The target is the Lcl C-terminal domain-containing protein from Leptospira.

Target sequence: MKWGRVFLPWFFLGVLSVNAYTGPFTNIGDGTVLDQKSGLVWQRCASGQGSAGDSYTDCSVGAANAVAWTAALAYCNSLNLGGGGWRLPSVKELVSLVDYSKTASPFINQTFFPNAADSYWTSTTHPSGSYKFQAYQVIFTSGTYDTFDKATSAVRVRCVR

Starting minibinder: MRKSLREIMEEVLEEMENDPDDPFYKDPGLAEDYEAFKEALANADPNMSAVELVEAFEGQGEFAELFMDRLEERLQ

A model of the two together, with the target as the first chain:
Amino acid sequence: MKWGRVFLPWFFLGVLSVNAYTGPFTNIGDGTVLDQKSGLVWQRCASGQGSAGDSYTDCSVGAANAVAWTAALAYCNSLNLGGGGWRLPSVKELVSLVDYSKTASPFINQTFFPNAADSYWTSTTHPSGSYKFQAYQVIFTSGTYDTFDKATSAVRVRCVR
Amino acid sequence: MRKSLREIMEEVLEEMENDPDDPFYKDPGLAEDYEAFKEALANADPNMSAVELVEAFEGQGEFAELFMDRLEERLQ
């Protein structure tokens, strides 16, 4: 139907399934993952997970670090993993990793991002100046996002470049 | 060439020192906190990780809060 809608035509409405999954991804093999759609390069294992000694295969070495927001910013700024240029992702960028096609938690592609923790900091602060002490996190156990207190050392880090 | 976190923190501190509208100039109590902060940064172990360095200064009083606000803007 020519006037039907999938953004192709129009209000198809009910044909939102066109982009039901994330990626496609490429595992580079140096602890980084290319998102071929966006051109972004992601840390495969979160801060504190993985080892060069096992080529970051399953991110099982160590444990995901929980830090306050300013420490998350500093970590990504200082990261050297397959080179530099890393940063804390925006909420929009990190939400792009949420895999809404999955029916079970965590809502992320575990082949490319194995052993994911539940929530991760973004660089996006609360939009209201009265709440500048909060920043967004993405919660992969629920596939949602909300704001959280920047000073609380309870959220993990996955850098992007 | 990419600057280290310590270099970025030193630049932020210098920016605050040179900003006459910064609250630090209007509050003598902040001047003492500033001097303590500056000395602690100059003496910080050069082998600290970025996370360790930020954690060493975070939550250490009103001057540190003003400093962290500027640092956050710089690191975003």

Nothing here is measured: every structure and every effect on binding is a prediction.

Q: Weaker or stronger: the binder with L75I?

A: Weaker, by prediction. L75, in the binder's fourth helix, rests against the target's helical residues L73, A74 and N77. With isoleucine, the complex cannot be modelled reliably. Isoleucine is just as hydrophobic but branches nearer the backbone, so shape probably matters here.

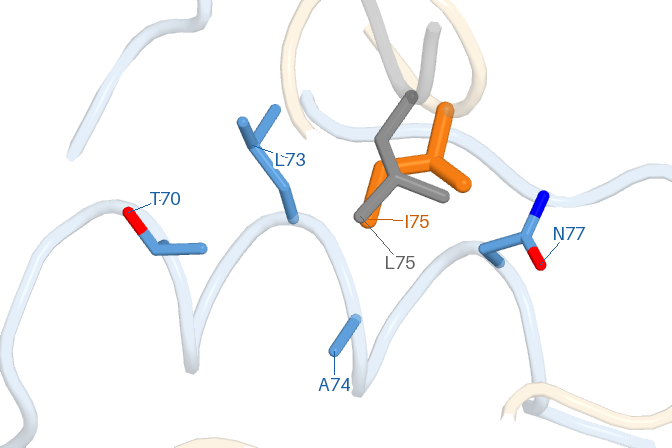
L75I beside target T70, L73, A74 and N77, with the old side chain gray, the new one orange and target residues blue. In every panel, a dashed line is a polar contact in that particular model; only those that persist from model to model count as bonds in the text.

Q: Does binding get worse or better with the V51I variant?

A: Better, most likely. V51, in the binder's third helix, touches only target Y75. Isoleucine keeps that contact and also reaches target loop residues N65 and V67. The wider nonpolar contact seems to outweigh losses elsewhere, including a hydrogen bond from binder R2 to the backbone of target N77. V51I is carried forward.

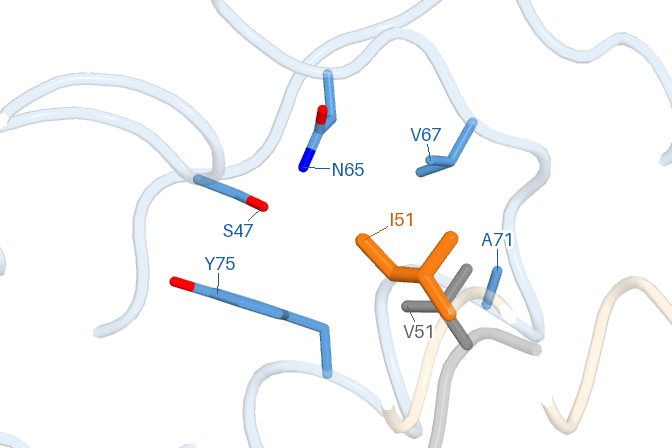
V51I with target N65, V67 and Y75.

Q: Does I51M improve, impair or maintain binding?

A: It likely impairs it. Methionine meets the same target residues, N65, V67 and Y75, and binder R2 even regains its backbone hydrogen bond, so the contacts do not explain the decline. A flexible chain may fit less snugly than compact isoleucine, which stays.

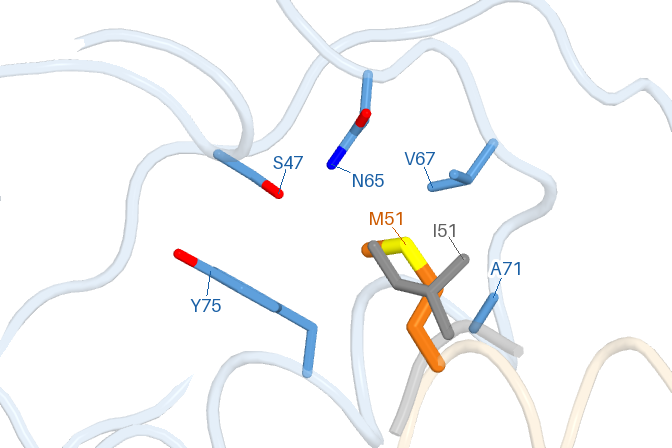
I51M with target N65, V67 and Y75.

Q: What do I51Q and D69K together do to complex formation?

A: It is predicted to be strongly disfavoured, and no dependable arrangement emerges. Glutamine puts a polar amide where isoleucine covered target V67 and Y75. D69K reverses a charge in the binder's fourth helix; the aspartate paired with target K132 in the starting design but has no lasting contact in the best design so far. Either replacement could be responsible.

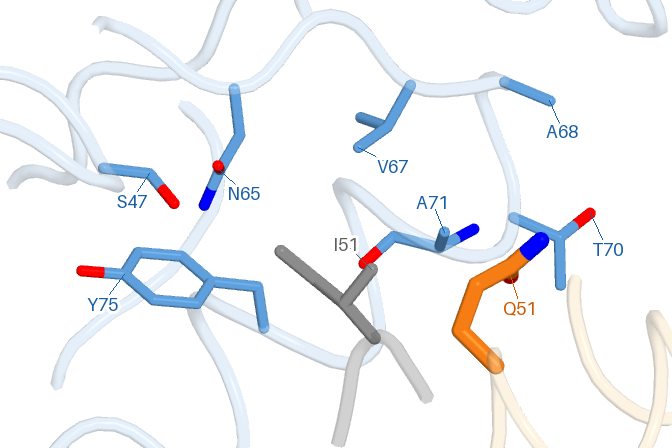
I51Q near target N65, V67 and Y75, with the variant laid onto the earlier design's pose.

Q: Weaker or stronger: the binder with E55Q?

A: Stronger, in the model. This third-helix position only grazes target V67, before and after. Elsewhere, binder E72 regains contact with target L73, while binder Q76 loses its hydrogen bond to the backbone of target S123. Removing a charge beside a nonpolar residue may help, though the contacts offer no clear explanation. E55Q is kept.

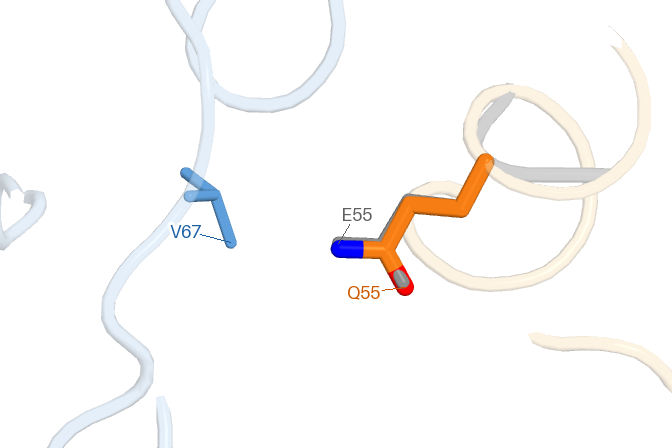
E55Q beside target V67.

Q: Is binding worse or better with R2K and Y25K combined?

A: Most likely better. At loop position 2, lysine does what arginine did, lying against target N77 and hydrogen-bonding to its backbone. Binder position 25, also in a loop, has no consistent target contact either way. Binder A50 and E72 actually lose some packing, so the gain is unexplained and cannot be assigned to either replacement. Both join the best design so far.

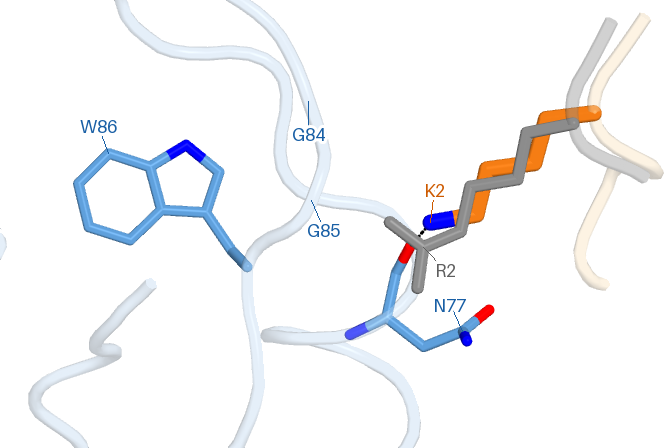
R2K with target N77, G84, G85 and W86.

Q: Would E72L improve, impair or maintain binding?

A: It likely impairs it severely. E72, in the binder's fourth helix, lies against target W69, hydrogen-bonds to target T70 and forms a salt bridge with target K150. Leucine can make neither polar interaction, which probably explains why the binder finds no convincing placement.

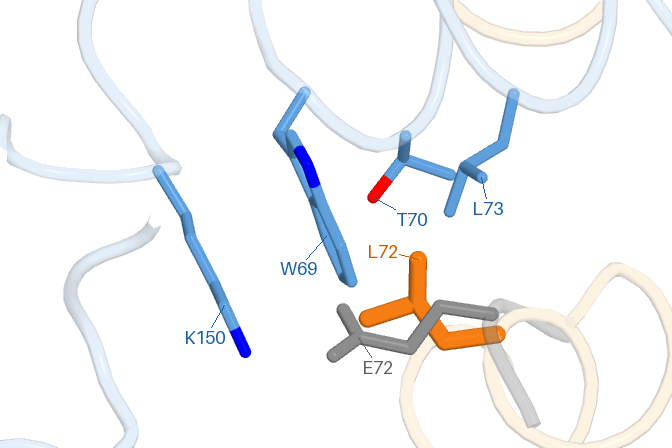
E72L with target W69, T70, L73 and K150.

Q: How does L71F affect complex formation?

A: The complex is predicted to be disfavoured. Both leucine and phenylalanine at this fourth-helix position touch target T70. The ring adds bulk without reaching a new partner and may simply be harder to accommodate. Leucine stays.

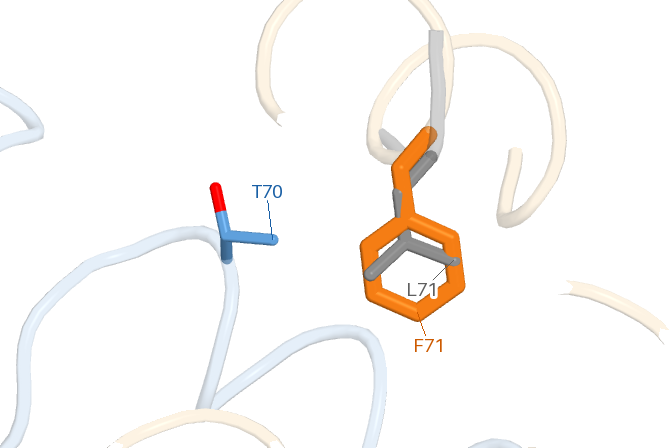
L71F beside target T70.

Q: Weaker or stronger: the binder with both E58Q and L71F?

A: Predicted weaker. Binder loop residue E58 skims target A68, A71 and S153, whereas glutamine skims target A68 and T70. Binder F71 again touches target T70. Binder A50 and E72 gain packing, but E72 loses its salt bridge to target K150. L71F is unfavourable by itself, so all that can be said of E58Q is that it does not rescue it.

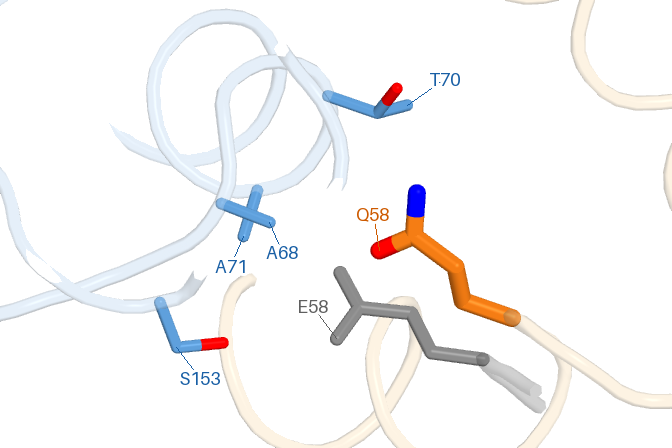
E58Q with target A68, T70, A71 and S153.

Q: Does binding get worse or better with V54L?

A: Much worse, most likely. V54, in the binder's third helix, sits against target T70 and A71. With leucine, the model settles on no reliable complex. The helices probably approach too closely here for a longer side chain.

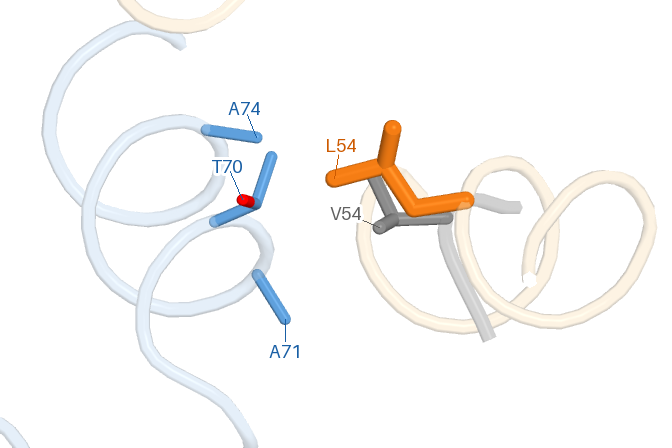
V54L facing target T70, A71 and A74.

Q: Do K2R and E58L together improve, impair or maintain binding?

A: They likely impair it. Arginine keeps the hydrogen bond to the backbone of target N77 but no longer nestles against that residue. Leucine retains only a glancing contact with target A68. Binder Q55 gains packing against target V67 and a hydrogen bond to the backbone of target A68, yet this is not enough. The two replacements' effects cannot be separated.

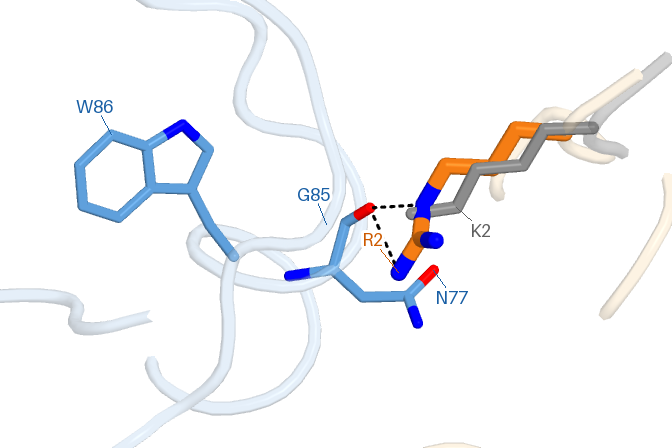
K2R with target N77, G85 and W86.

Q: What is the effect of E72F on complex formation?

A: It is predicted to be heavily disfavoured, with no trustworthy binding geometry. A ring might seem a good partner for target W69, but like leucine it gives up the hydrogen bond to target T70 and the salt bridge to target K150. Hydrophobic bulk appears to be no substitute.

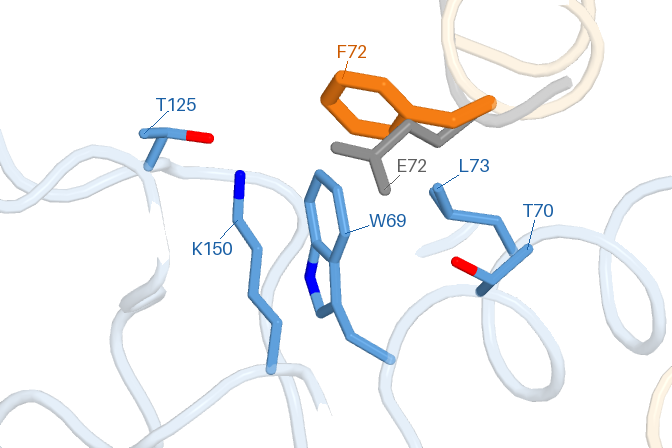
E72F with target W69, T70 and K150.

Q: Weaker or stronger: the binder with I51V and L75Y?

A: Far weaker, by prediction, and the binder's placement becomes uncertain. Valine shortens the side chain that reached target N65 and V67. Tyrosine brings a large ring to leucine's spot against target L73, A74 and N77. Crowding there is plausible, but this variant does not isolate it.

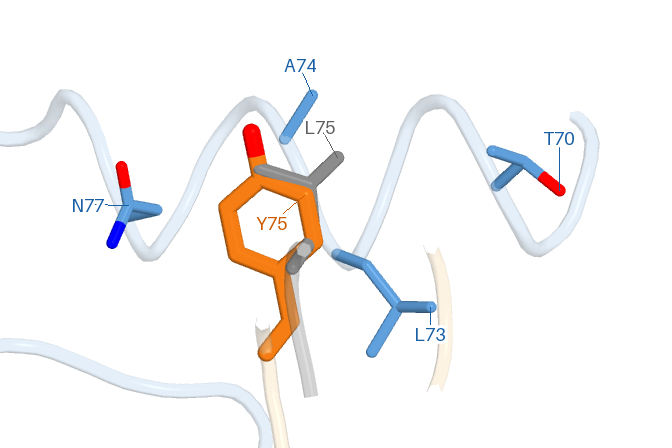
L75Y with target L73, A74 and N77.

Q: Is binding worse or better with K2I and L75S?

A: Most likely much worse; no credible complex is modelled. Isoleucine lacks the amino group that lets lysine hydrogen-bond to the backbone of target N77. Small, polar serine cannot cover target L73 and A74 as leucine does. Both replaced residues touch target N77, and either loss, or both, could matter.

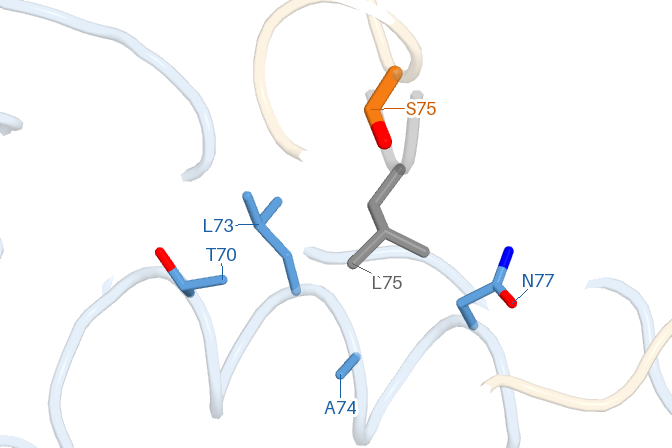
L75S near target L73, A74 and N77, with the variant laid onto the earlier design's pose.

Q: Do I51V and E72Y together improve, impair or maintain binding?

A: They likely impair it greatly, leaving no well-defined complex. Valine again shortens the reach toward target N65 and V67. Tyrosine can hydrogen-bond but has no negative charge for target K150. The result matches the other replacements of binder E72, although I51V may contribute.

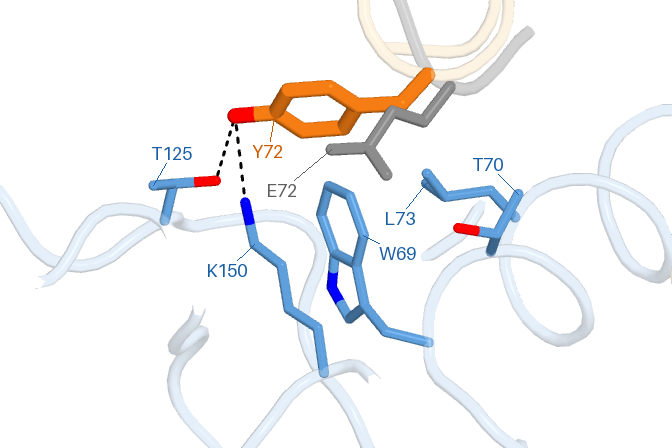
E72Y with target W69, T70 and K150.

Q: What does Q55A do to complex formation?

A: It is predicted to be disfavoured. Alanine gives up glutamine's light touch on target V67, although binder A50 regains contact with target A74. Since glutamine also outperforms glutamate, this edge position may suit a side chain that is both long and uncharged.

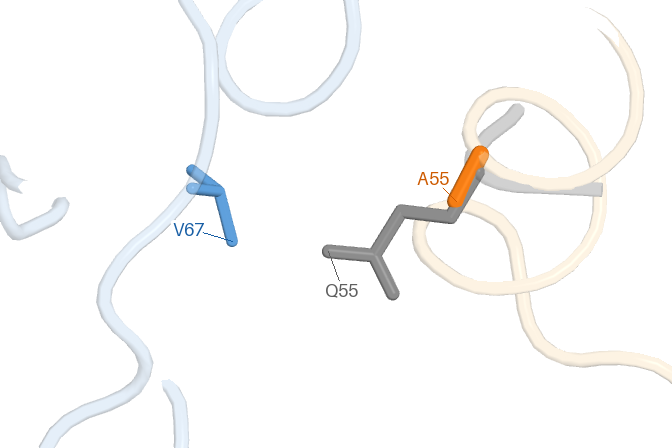
Q55A beside target V67.

Q: Weaker or stronger: the binder with I51V alone?

A: Weaker, in the model. Valine keeps target Y75 but loses target N65 and V67, and extra packing by binder A50 and E72 does not compensate. The decline is milder than when I51V accompanies L75Y or E72Y, suggesting that each tyrosine does harm of its own.

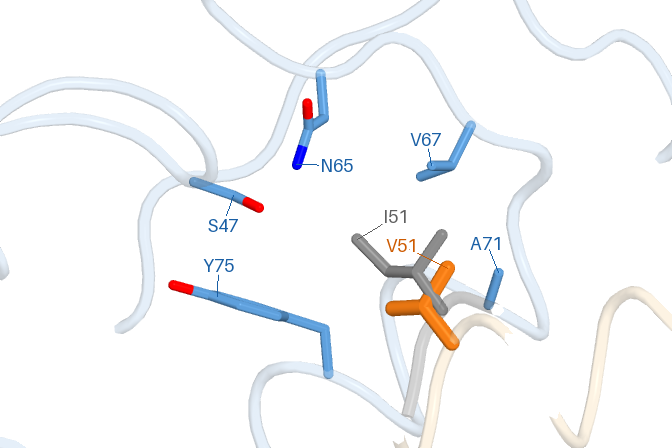
I51V with target N65, V67 and Y75.

Q: Does binding get worse or better with L75M?

A: Worse, most likely. Methionine still touches target L73 and A74 but misses target N77. Binder K2 also loses its packing against target N77, and binder L71 against target T70, though binder E72 gains some. As with isoleucine, similar size and hydrophobicity seem unable to replace leucine's shape.

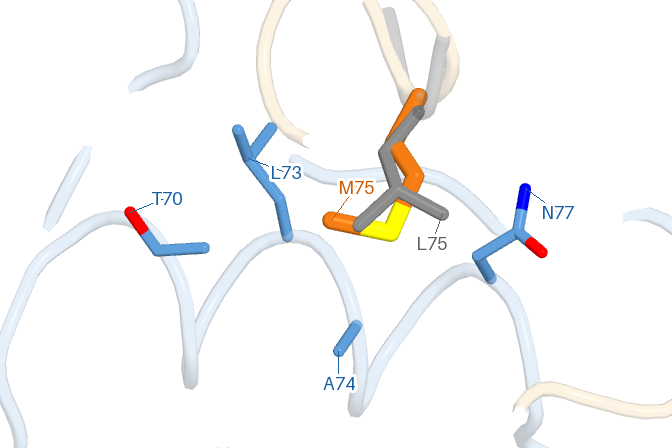
L75M with target L73, A74 and N77.

The best design overall carries R2K, Y25K, V51I and E55Q. It is predicted to bind far better than the starting design, with a confidently modelled interface.

Final sequence: MKKSLREIMEEVLEEMENDPDDPFKKDPGLAEDYEAFKEALANADPNMSAIELVQAFEGQGEFAELFMDRLEERLQ

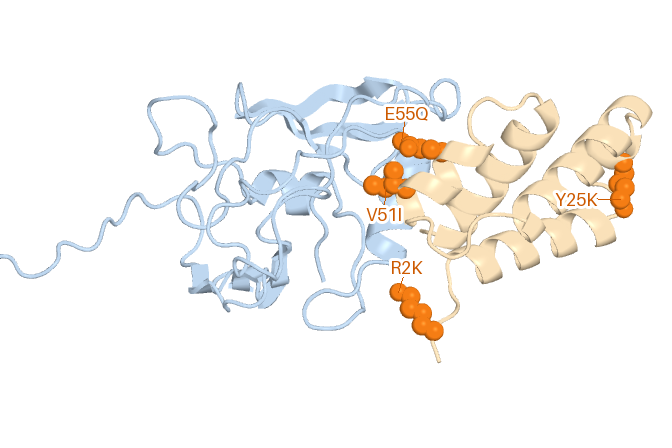
The final complex, with the target pale blue, the binder pale orange and side chains that differ from the start as orange spheres.

The predictions favour a binder that fits closely along the target's helical stretch from W69 to N77. Binder position 72 needs glutamate, which bonds to target T70 and K150 while resting on W69. Binder position 75 prefers leucine against target L73, A74 and N77, and position 51 prefers isoleucine, spanning target N65, V67 and Y75. A small valine at binder position 54 and leucine at 71 suit the surface around target T70.

At the edges, the favoured design has glutamine at 55 and lysine at 2, the latter hydrogen-bonding to the backbone of target N77, though its advantage is seen only alongside Y25K. Binder L5, M68 and Q76 add packing but are never varied. The predictions argue against uncharged hydrophobic or aromatic residues at binder position 72, extra bulk at 54 or 71, shortening 51 or 55, and even conservative replacements of leucine at 75.